# A nanobody against a tetratricopeptide repeat protein

A helical protein surface presents charged, polar and greasy side chains within a few turns of one another. A binder must cover the nonpolar groups while replacing the hydrogen bonds that buried polar groups once made with water. Here that problem was posed to a nanobody, and the target was a tetratricopeptide repeat protein from Bacillaceae, or possibly one domain of it.

Target sequence: MDYLPKEEHKKYRFAINNNLGNCFEFQGKYLEAVNYYIEATKYLTYQDPNNAILNLIRCYYTLGDFSNAKKWIQKARSNDSGMIPEKFDIQYKVFETIMADNLTVECMIDIQKLSIDYFLSMNDWMLTAYYSKLFASLYESNNLYKQANSMYKLALQIRNENIQGKNEE

Starting nanobody: QVQLQESGGGLVQAGGSLRLSCAGSGRTLSDYLMAWFRQAPGKEREFVSSISELLDSIVYRDSVKGRFTIARDNAANAVYLQMNSLKPEDTAVYYCAATDISRSRQYWGQGTQVTVSS

In silico complex, binder last:
């Protein structure tokens, strides 16, 4: 049995800071969440960093700080992109697309369909709920009300599924 | 409760084509998000393509876009995956899945083997 006190301390410090980030994000305190998420990234080990990076991208996007969101996407992609699991790569693609200076309605719809179908087919109700609300807001801001209503309806259906799924164990 | 049966798998030379079928019984497939997945030995199951009438969507993973085509035949209660320009990397067991969004339920077929030889 190998003794790993440095790795154990890093896992502990990562978990504390990441959990504090989650708590502040849930409260809508995105600046505070970012500070804790950044601190958590200082304690990453040889583990997959993608979830930690996506926490930051999500918060920066919500704050409207696209410069920092793009920097963190670039950091994720500067590693071997063939090593990024599909679940995370699709999420990076969403943010890259919706923050692009040349975003078109066609690109917006295409990335929404790709991401939502993927998360639904993977049975990932949490990611489906998050991205359906994100796309609903994006569509509404661009006067695409038919598409926005479709995404709001999906987000409502997922809430009902969570209630039904709990009862149908 | 829909039941799914895949067919059309087999052995094919690189550059060849196969057409997979997913037949549904018990329920109309148009009520579901229909998807194809594949799993190579020792690897995780991965998404290939999906079609949904409810969401008005057809989606492909990047590595198959332009080579594979998903289609729905409501009269036959079936979904198809036309696979062209096949590569050895496409070798896998292919699964059909139906996702019922309203009930948080997902149904799977038994899979069909596709083997692409070089």
């Amino acid at each position: 049995m190998d003794y790993l006190p440095k790795e154990e301390h890093k896992k502990y410090r990562f978990a504390i800071n990441n959990n504090l980030g989650n708590c502040f994000e849930f409260q809508g305190k995105y600046l505070e969440a970012v500070n804790y998420y950044i601190e958590a990234t200082k304690y990453l080990t040889y583990q997959d960093p993608n979830n930690a990076i996506l926490n930051l991208i999500r918060c920066y996007y919500t704050l409207g700080d696209f410069s920092n969101a793009k920097k963190w996407i670039q950091k994720a992609r500067s590693n071997d992109s063939g090593m990024i699991p599909e679940k995370f790569d699709i999420q990076y693609k969403v943010f890259e697309t919706i923050m692009a200076d040349n975003l078109t309605v066609e690109c917006m719809i295409d990335i929404q369909k790709l991401s939502i179908d993927y998360f639904l087919s993977m049975n990932d109700w949490m990611l489906t709920a998050y991205y359906s609300k994100l796309f609903a807001s994006l569509y509404e801001s661009n006067n695409l009300y038919k598409q926005a209503n479709s995404m709001y309806k999906l987000a409502l259906q997922i809430r009902n599924e969570n209630i039904q799924g709990k009862n149908e164990e | 409760q829909v039941q799914l049966q895949e067919s059309g798998g087999g052995l094919v030379q690189a550059g060849g084509s196969l057409r997979l079928s997913c037949a549904g019984s018990g329920r109309t497939l148009s009520d579901y998000l229909m998807a194809w997945f594949r799993q190579a030995p020792g690897k995780e199951r991965e998404f290939v393509s999906s079609i949904s009438e409810l969401l008005d969507s057809i989606v492909y993973r990047d590595s198959v876009k332009g080579r594979f085509t998903i289609a729905r035949d409501n009269a036959a209660n079936a979904v198809y995956l036309q696979m062209n320009s096949l590569k050895p990397e496409d070798t896998a067991v292919y699964y059909c899945a139906a996702t019922d969004i309203s009930r948080s339920r997902q149904y799977w077929g038994q899979g069909t083997q596709v083997t692409v030889s070089s």

All structures and outcomes were computed, and none was tested by experiment. Residues are numbered sequentially along each chain, without an antibody numbering scheme. Every edit was made in the nanobody, and each variant was compared with its parent, the best design up to that point. The starting design had no reliably modelled position on the target.

## A35L and I101R

Predicted affinity decreased following A35L in CDR1 and I101R in CDR3. The first edit enlarged a small nonpolar side chain, and the second replaced a hydrocarbon with a cation. Neither parent nor variant docked convincingly, so contacts could not explain the decline. The starting design remained the parent.

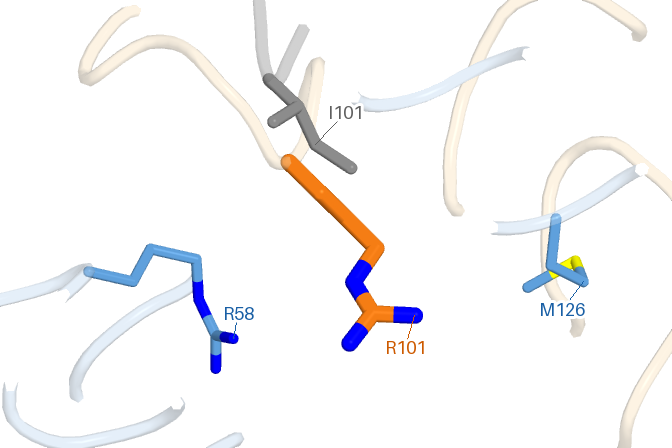
I101R near the target's Arg58 and Met126, with the old binder laid onto the new pose, the old side chain gray, the new one orange and target residues blue. Each close-up shows one of several predicted models, with close polar atoms joined by dashes; the text goes by what most predictions agree on, which may be fewer bonds.

## L33I and L55G

L33I in CDR1 and L55G in CDR2 rendered the binder less potent in the model. One moved a side-chain branch closer to the backbone, and the other removed a side chain altogether. Again there was no dependable pose to interpret, and both edits were discarded.

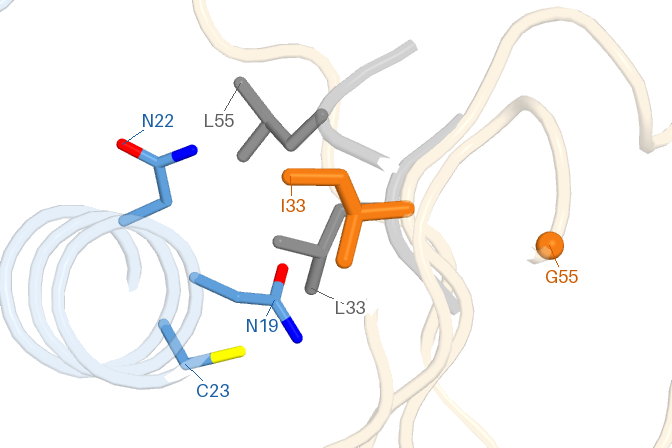
L33I and L55G with the target's Asn19, Asn22 and Cys23, the old binder laid onto the new pose.

## R105K and Q106T

After R105K and Q106T, both in CDR3, the binder was predicted to bind far more tightly. A well-defined complex emerged, in which Thr106 hydrogen-bonded to the backbone of the target's Ser121 and Lys105 only grazed the target's Asn123. A short hydroxyl side chain can make such a bond with little loss of freedom, which may have helped, although the edits were not separated. Both were carried forward in the new parent.

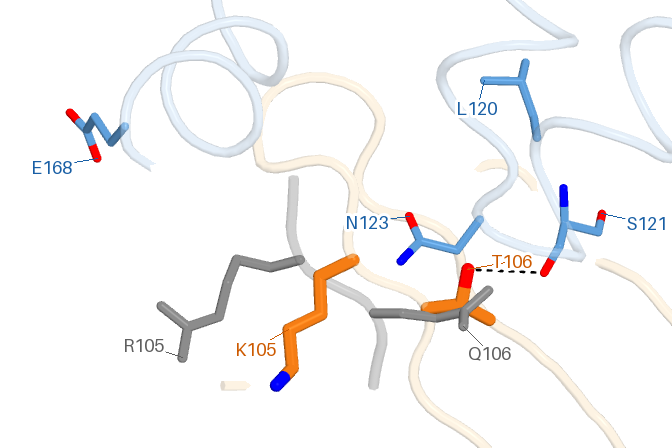
R105K and Q106T with the target's Leu120, Ser121, Asn123 and Glu168.

## V59Q

Introduced into this parent, V59Q in CDR2 severely impaired modelled binding. Val59 had rested against the target's Lys113, Leu114 and Asp117, whereas glutamine reached only the lysine and leucine. Its amide found no hydrogen bond on the target and probably suited this hydrocarbon patch less well than a compact valine. Val59 was kept.

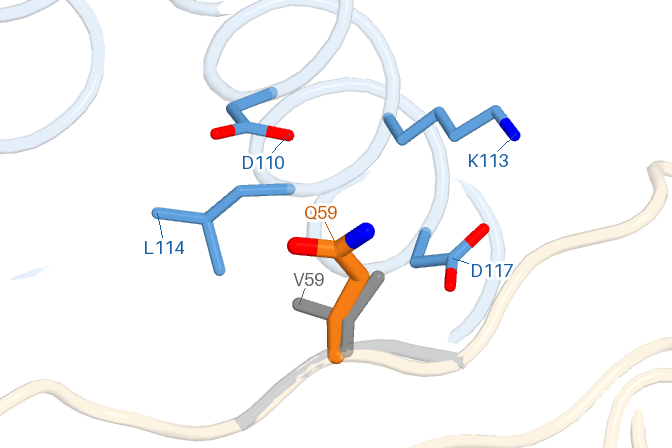
V59Q with the target's Asp110, Lys113, Leu114 and Asp117.

## I101T

Given I101T in CDR3, the variant was expected to fall far short of the parent. Ile101 had packed against the target's Leu120, and with threonine the nanobody could no longer be placed reliably. Both residues are β-branched, so the smaller size and added polarity were the likely liabilities beside a leucine. The edit was dropped.

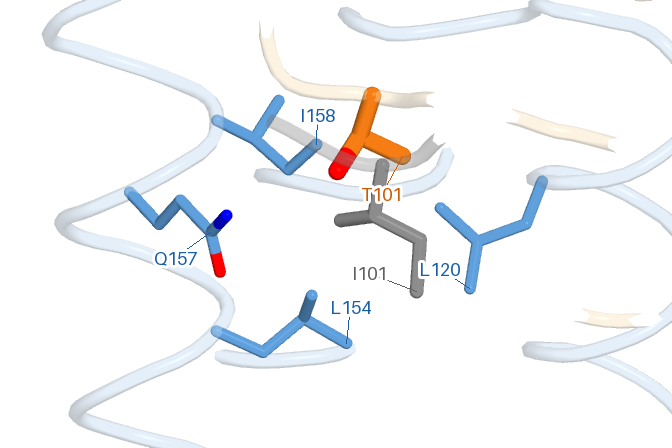
I101T with the target's Leu120, Leu154, Gln157 and Ile158, the variant laid onto the parent's pose.

## S104Q and T106R

Computed affinity fell sharply following S104Q and T106R in CDR3. Ser104 had hydrogen-bonded to the target's Asn162 and, through its backbone, to Asn123. Gln104 instead lay against the target's Trp125 and Glu161 and bonded to the backbone of Ile158. Arg106 preserved the bond to the target's Ser121 backbone, added one to that of Met122, and packed against Met122 and Asn123. The binder's Thr99 also reached the target's Trp125.

These new contacts did not account for the decline. The lost asparagine bonds, or the cost of ordering long side chains, may have outweighed them. Neither edit was retained.

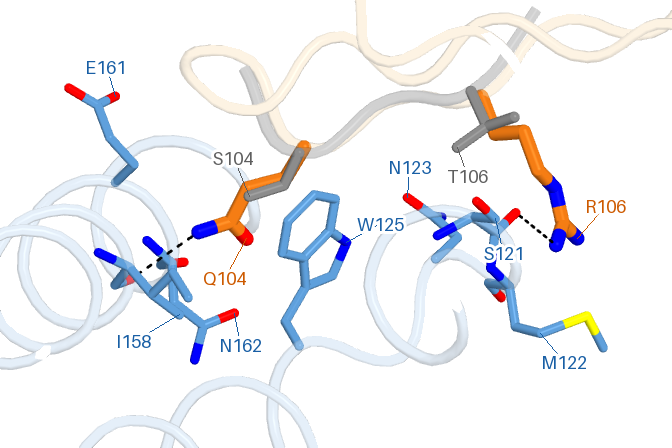
S104Q and T106R with the target's Ser121, Met122, Asn123, Trp125, Ile158, Glu161 and Asn162.

## L33I and S102Y

L33I in CDR1, now paired with S102Y in CDR3, left the binder much less potent by prediction. Leu33 had packed against the target's Asp117 and Leu120, while Ser102 had just brushed Gln157 and Glu161. The variant had no trustworthy pose. Altered branching at 33 or an aromatic ring at 102 could have disturbed the fit, and the parent stood.

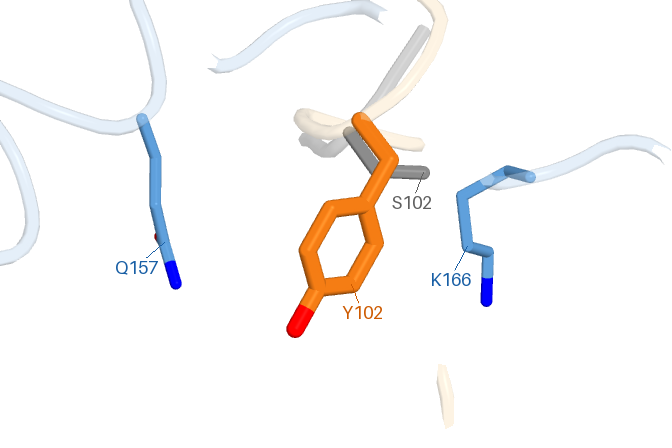
S102Y with the target's Gln157 and Lys166.

## S57A

After S57A in CDR2, the binder was expected to bind far more loosely. Alanine still packed against the target's Lys113 but could not reproduce the serine's hydrogen bond to Asp117. Since only a hydroxyl had been removed, that bond was probably important: a carboxylate shielded from water needs donors in its place. Ser57 was kept.

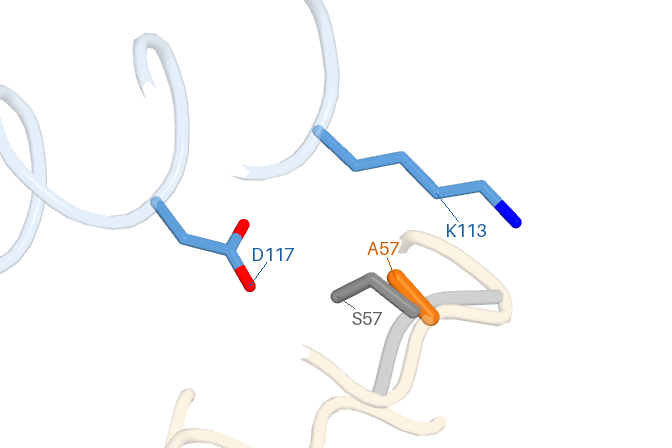
S57A with the target's Lys113 and Asp117.

## T99M and K105S

Placed together in the parent's CDR3, T99M and K105S greatly weakened predicted binding. Thr99 had packed against the target's Leu120, and Lys105 had barely met Asn123. No dependable complex survived. Methionine may have crowded the interface, but the loss of the lysine could also have mattered. Both edits were set aside.

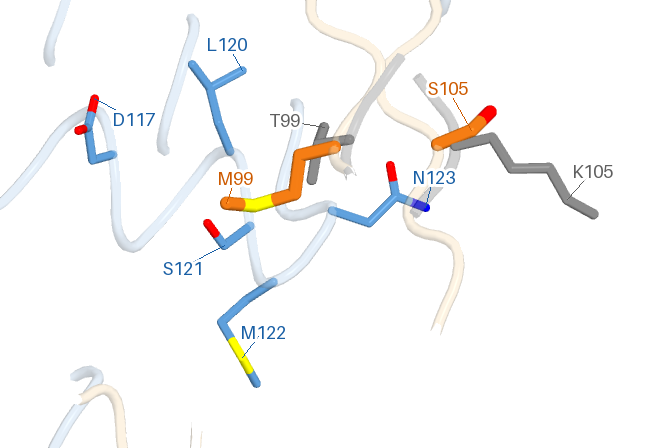
T99M and K105S with the target's Asp117, Leu120, Ser121, Met122 and Asn123, the variant laid onto the parent's pose.

## L33Y and S102L

With L33Y in CDR1 and S102L in CDR3, the variant was expected to trail the parent by a wide margin. Its placement became uncertain, so nothing identifiable replaced Leu33's packing on the target's Asp117 and Leu120, or Ser102's light touch on Gln157 and Glu161. Tyrosine may have been too bulky, or leucine poorly suited to polar neighbours. The parent was unchanged.

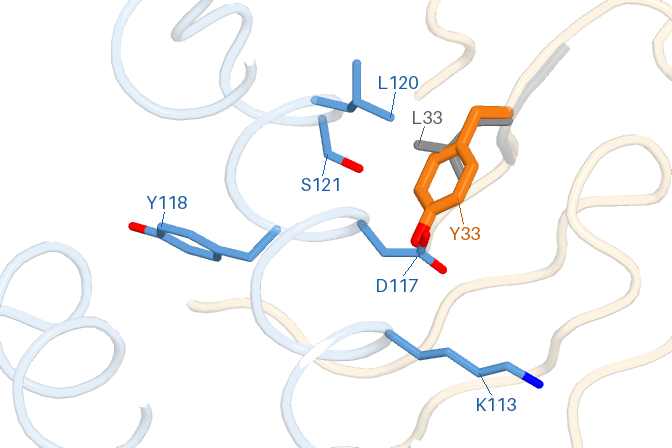
L33Y with the target's Lys113, Asp117, Tyr118, Leu120 and Ser121, the variant laid onto the parent's pose.

## T99V

Modelled affinity decreased steeply following T99V in CDR3. Although valine nearly matches threonine in shape, it packed against the target's Trp125 instead of Leu120, and contacts shifted elsewhere. The binder's Phe47 gained the target's Ser121 but lost its packing on Leu114 and its backbone hydrogen bond to Glu86. The binder's Thr106 also lost its bond to the Ser121 backbone.

A new salt bridge from the binder's Asp62 to the target's Lys93, and packing of the binder's Ile101 on the target's Leu154, evidently did not compensate. The threonine hydroxyl may have helped to seat the loop, and Thr99 stayed.

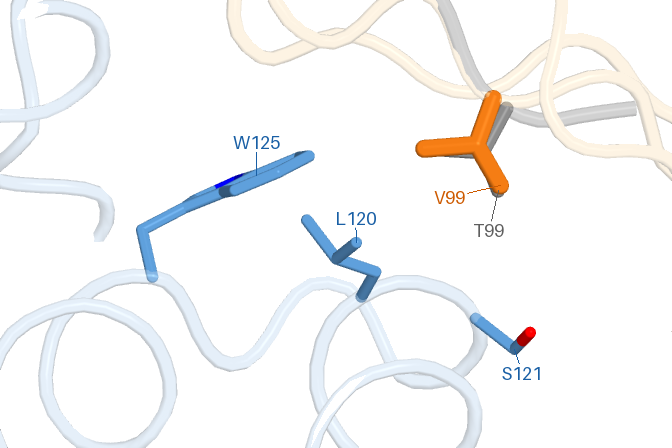
T99V with the target's Leu120, Ser121 and Trp125.

## S50A and S102D

S50A in CDR2 and S102D in CDR3 made the binder far less potent in the calculation. Ser50 had packed against and hydrogen-bonded to the target's Asp117, and Ser102 had lain lightly against Gln157 and Glu161. The variant lacked a credible pose. Removing a donor from Asp117 and bringing a negative charge near Glu161 were both plausible causes, and neither edit was kept.

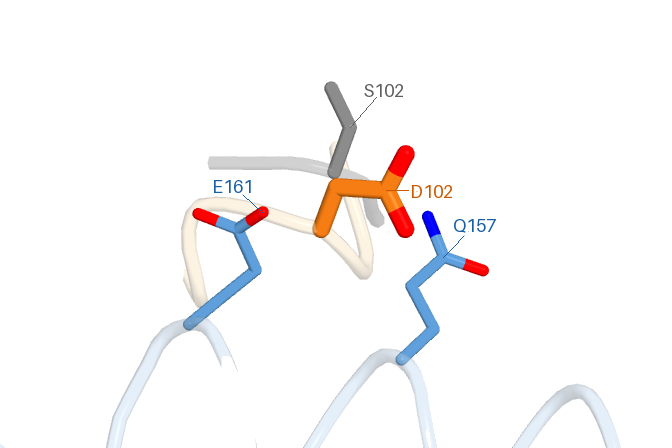
S102D with the target's Gln157 and Glu161, the variant laid onto the parent's pose.

## L55V

After L55V in CDR2, predicted binding was much looser. Leu55 had only skimmed the target's Ile116, Asp117, Leu120 and Leu154, yet the shorter valine left no well-defined complex. Such light contacts hardly explained so large an effect; β-branching may have altered the loop's conformation. Leu55 remained.

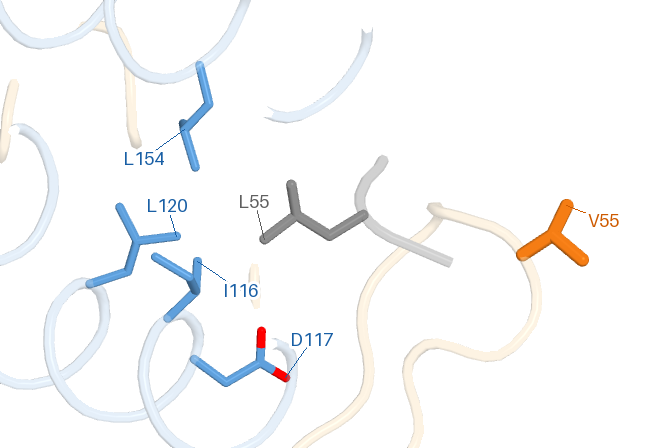
L55V with the target's Ile116, Asp117, Leu120 and Leu154, the variant laid onto the parent's pose.

## S104R

Introduced alone, S104R in CDR3 boosted predicted binding. Arginine kept the serine's hydrogen bond to the target's Asn162, added one to the Ile158 backbone, and packed against Trp125 and Glu161. The backbone bond to the target's Asn123 passed from binder position 104 to Thr106. The binder's Glu44 also bonded to the target's Glu86 backbone, and the binder's Ile101 reached the target's Leu154.

Arginine's long chain and multiple donors probably let it pack and hydrogen-bond at once. Gln104 had made similar contacts without the Asn162 bond, although T106R clouded that comparison. This variant became the parent.

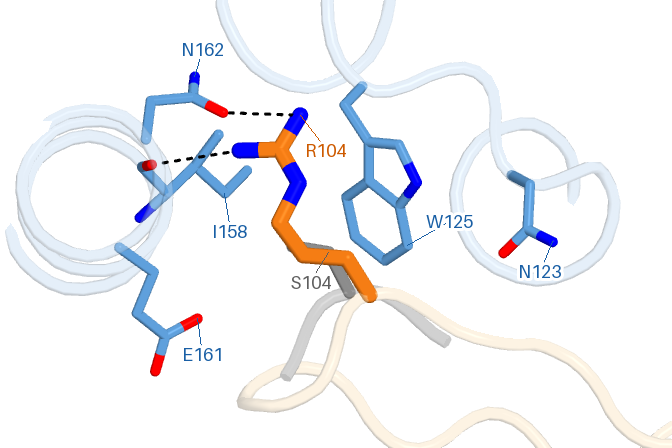
S104R with the target's Asn123, Trp125, Ile158, Glu161 and Asn162.

## R104T

Given R104T in CDR3, the variant was expected to bind far worse than its new parent. Threonine lacked the reach to match arginine's contacts with the target's Trp125, Ile158, Glu161 and Asn162, and the pose became unreliable. Because serine had supported a defined complex, shortness alone was an insufficient explanation, and β-branching may have contributed. Arg104 was retained.

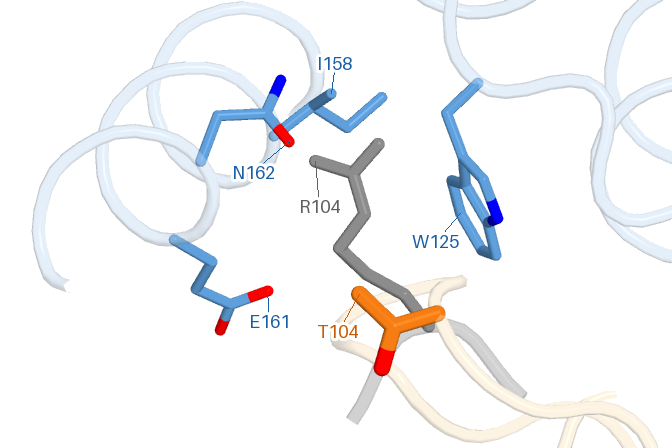
R104T with the target's Trp125, Ile158, Glu161 and Asn162, the variant laid onto the parent's pose.

## The resulting complex

The best design carried S104R, R105K and Q106T. It had a confidently modelled interface and was predicted to bind far better than the starting nanobody.

Final nanobody: QVQLQESGGGLVQAGGSLRLSCAGSGRTLSDYLMAWFRQAPGKEREFVSSISELLDSIVYRDSVKGRFTIARDNAANAVYLQMNSLKPEDTAVYYCAATDISRRKTYWGQGTQVTVSS

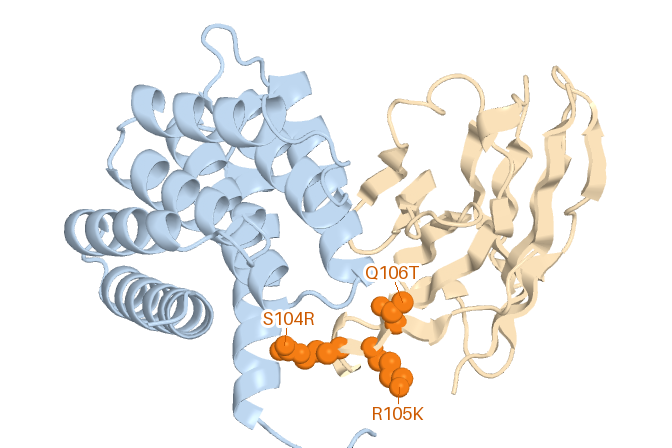
The whole final complex, with the target pale blue, the binder pale orange and side chains that differ from the start as orange spheres.

## What the target asks of a binder

The predictions favored small hydroxyl donors for the target's Asp117, supplied by Ser57 and Ser50, with direct evidence for Ser57. Around these they favored aliphatic packing: Val59 on the target's Lys113 and Leu114, and Leu33 and Ile101, together with Thr99, on its Leu120. In CDR3, they favored a long donor, Arg104, spanning the target's Trp125, Ile158, Glu161 and Asn162. The Lys105–Thr106 pair was also favored, with the threonine bonding to the target's Ser121 and Asn123.

The framework contributed too, although these positions were never edited. Phe37 and Phe47 packed around the target's Tyr118, and Arg61 formed a salt bridge with its Glu86.

The predictions disfavored polar replacements at binder positions 59 and 101, loss of the hydroxyl at 57 or 99, and β-branched residues at 55 or 104. Changes at 33, 50 and 102 were made only in pairs, so their individual costs remained unresolved. Added contacts were no guarantee of better predicted binding when existing hydrogen bonds were lost in exchange.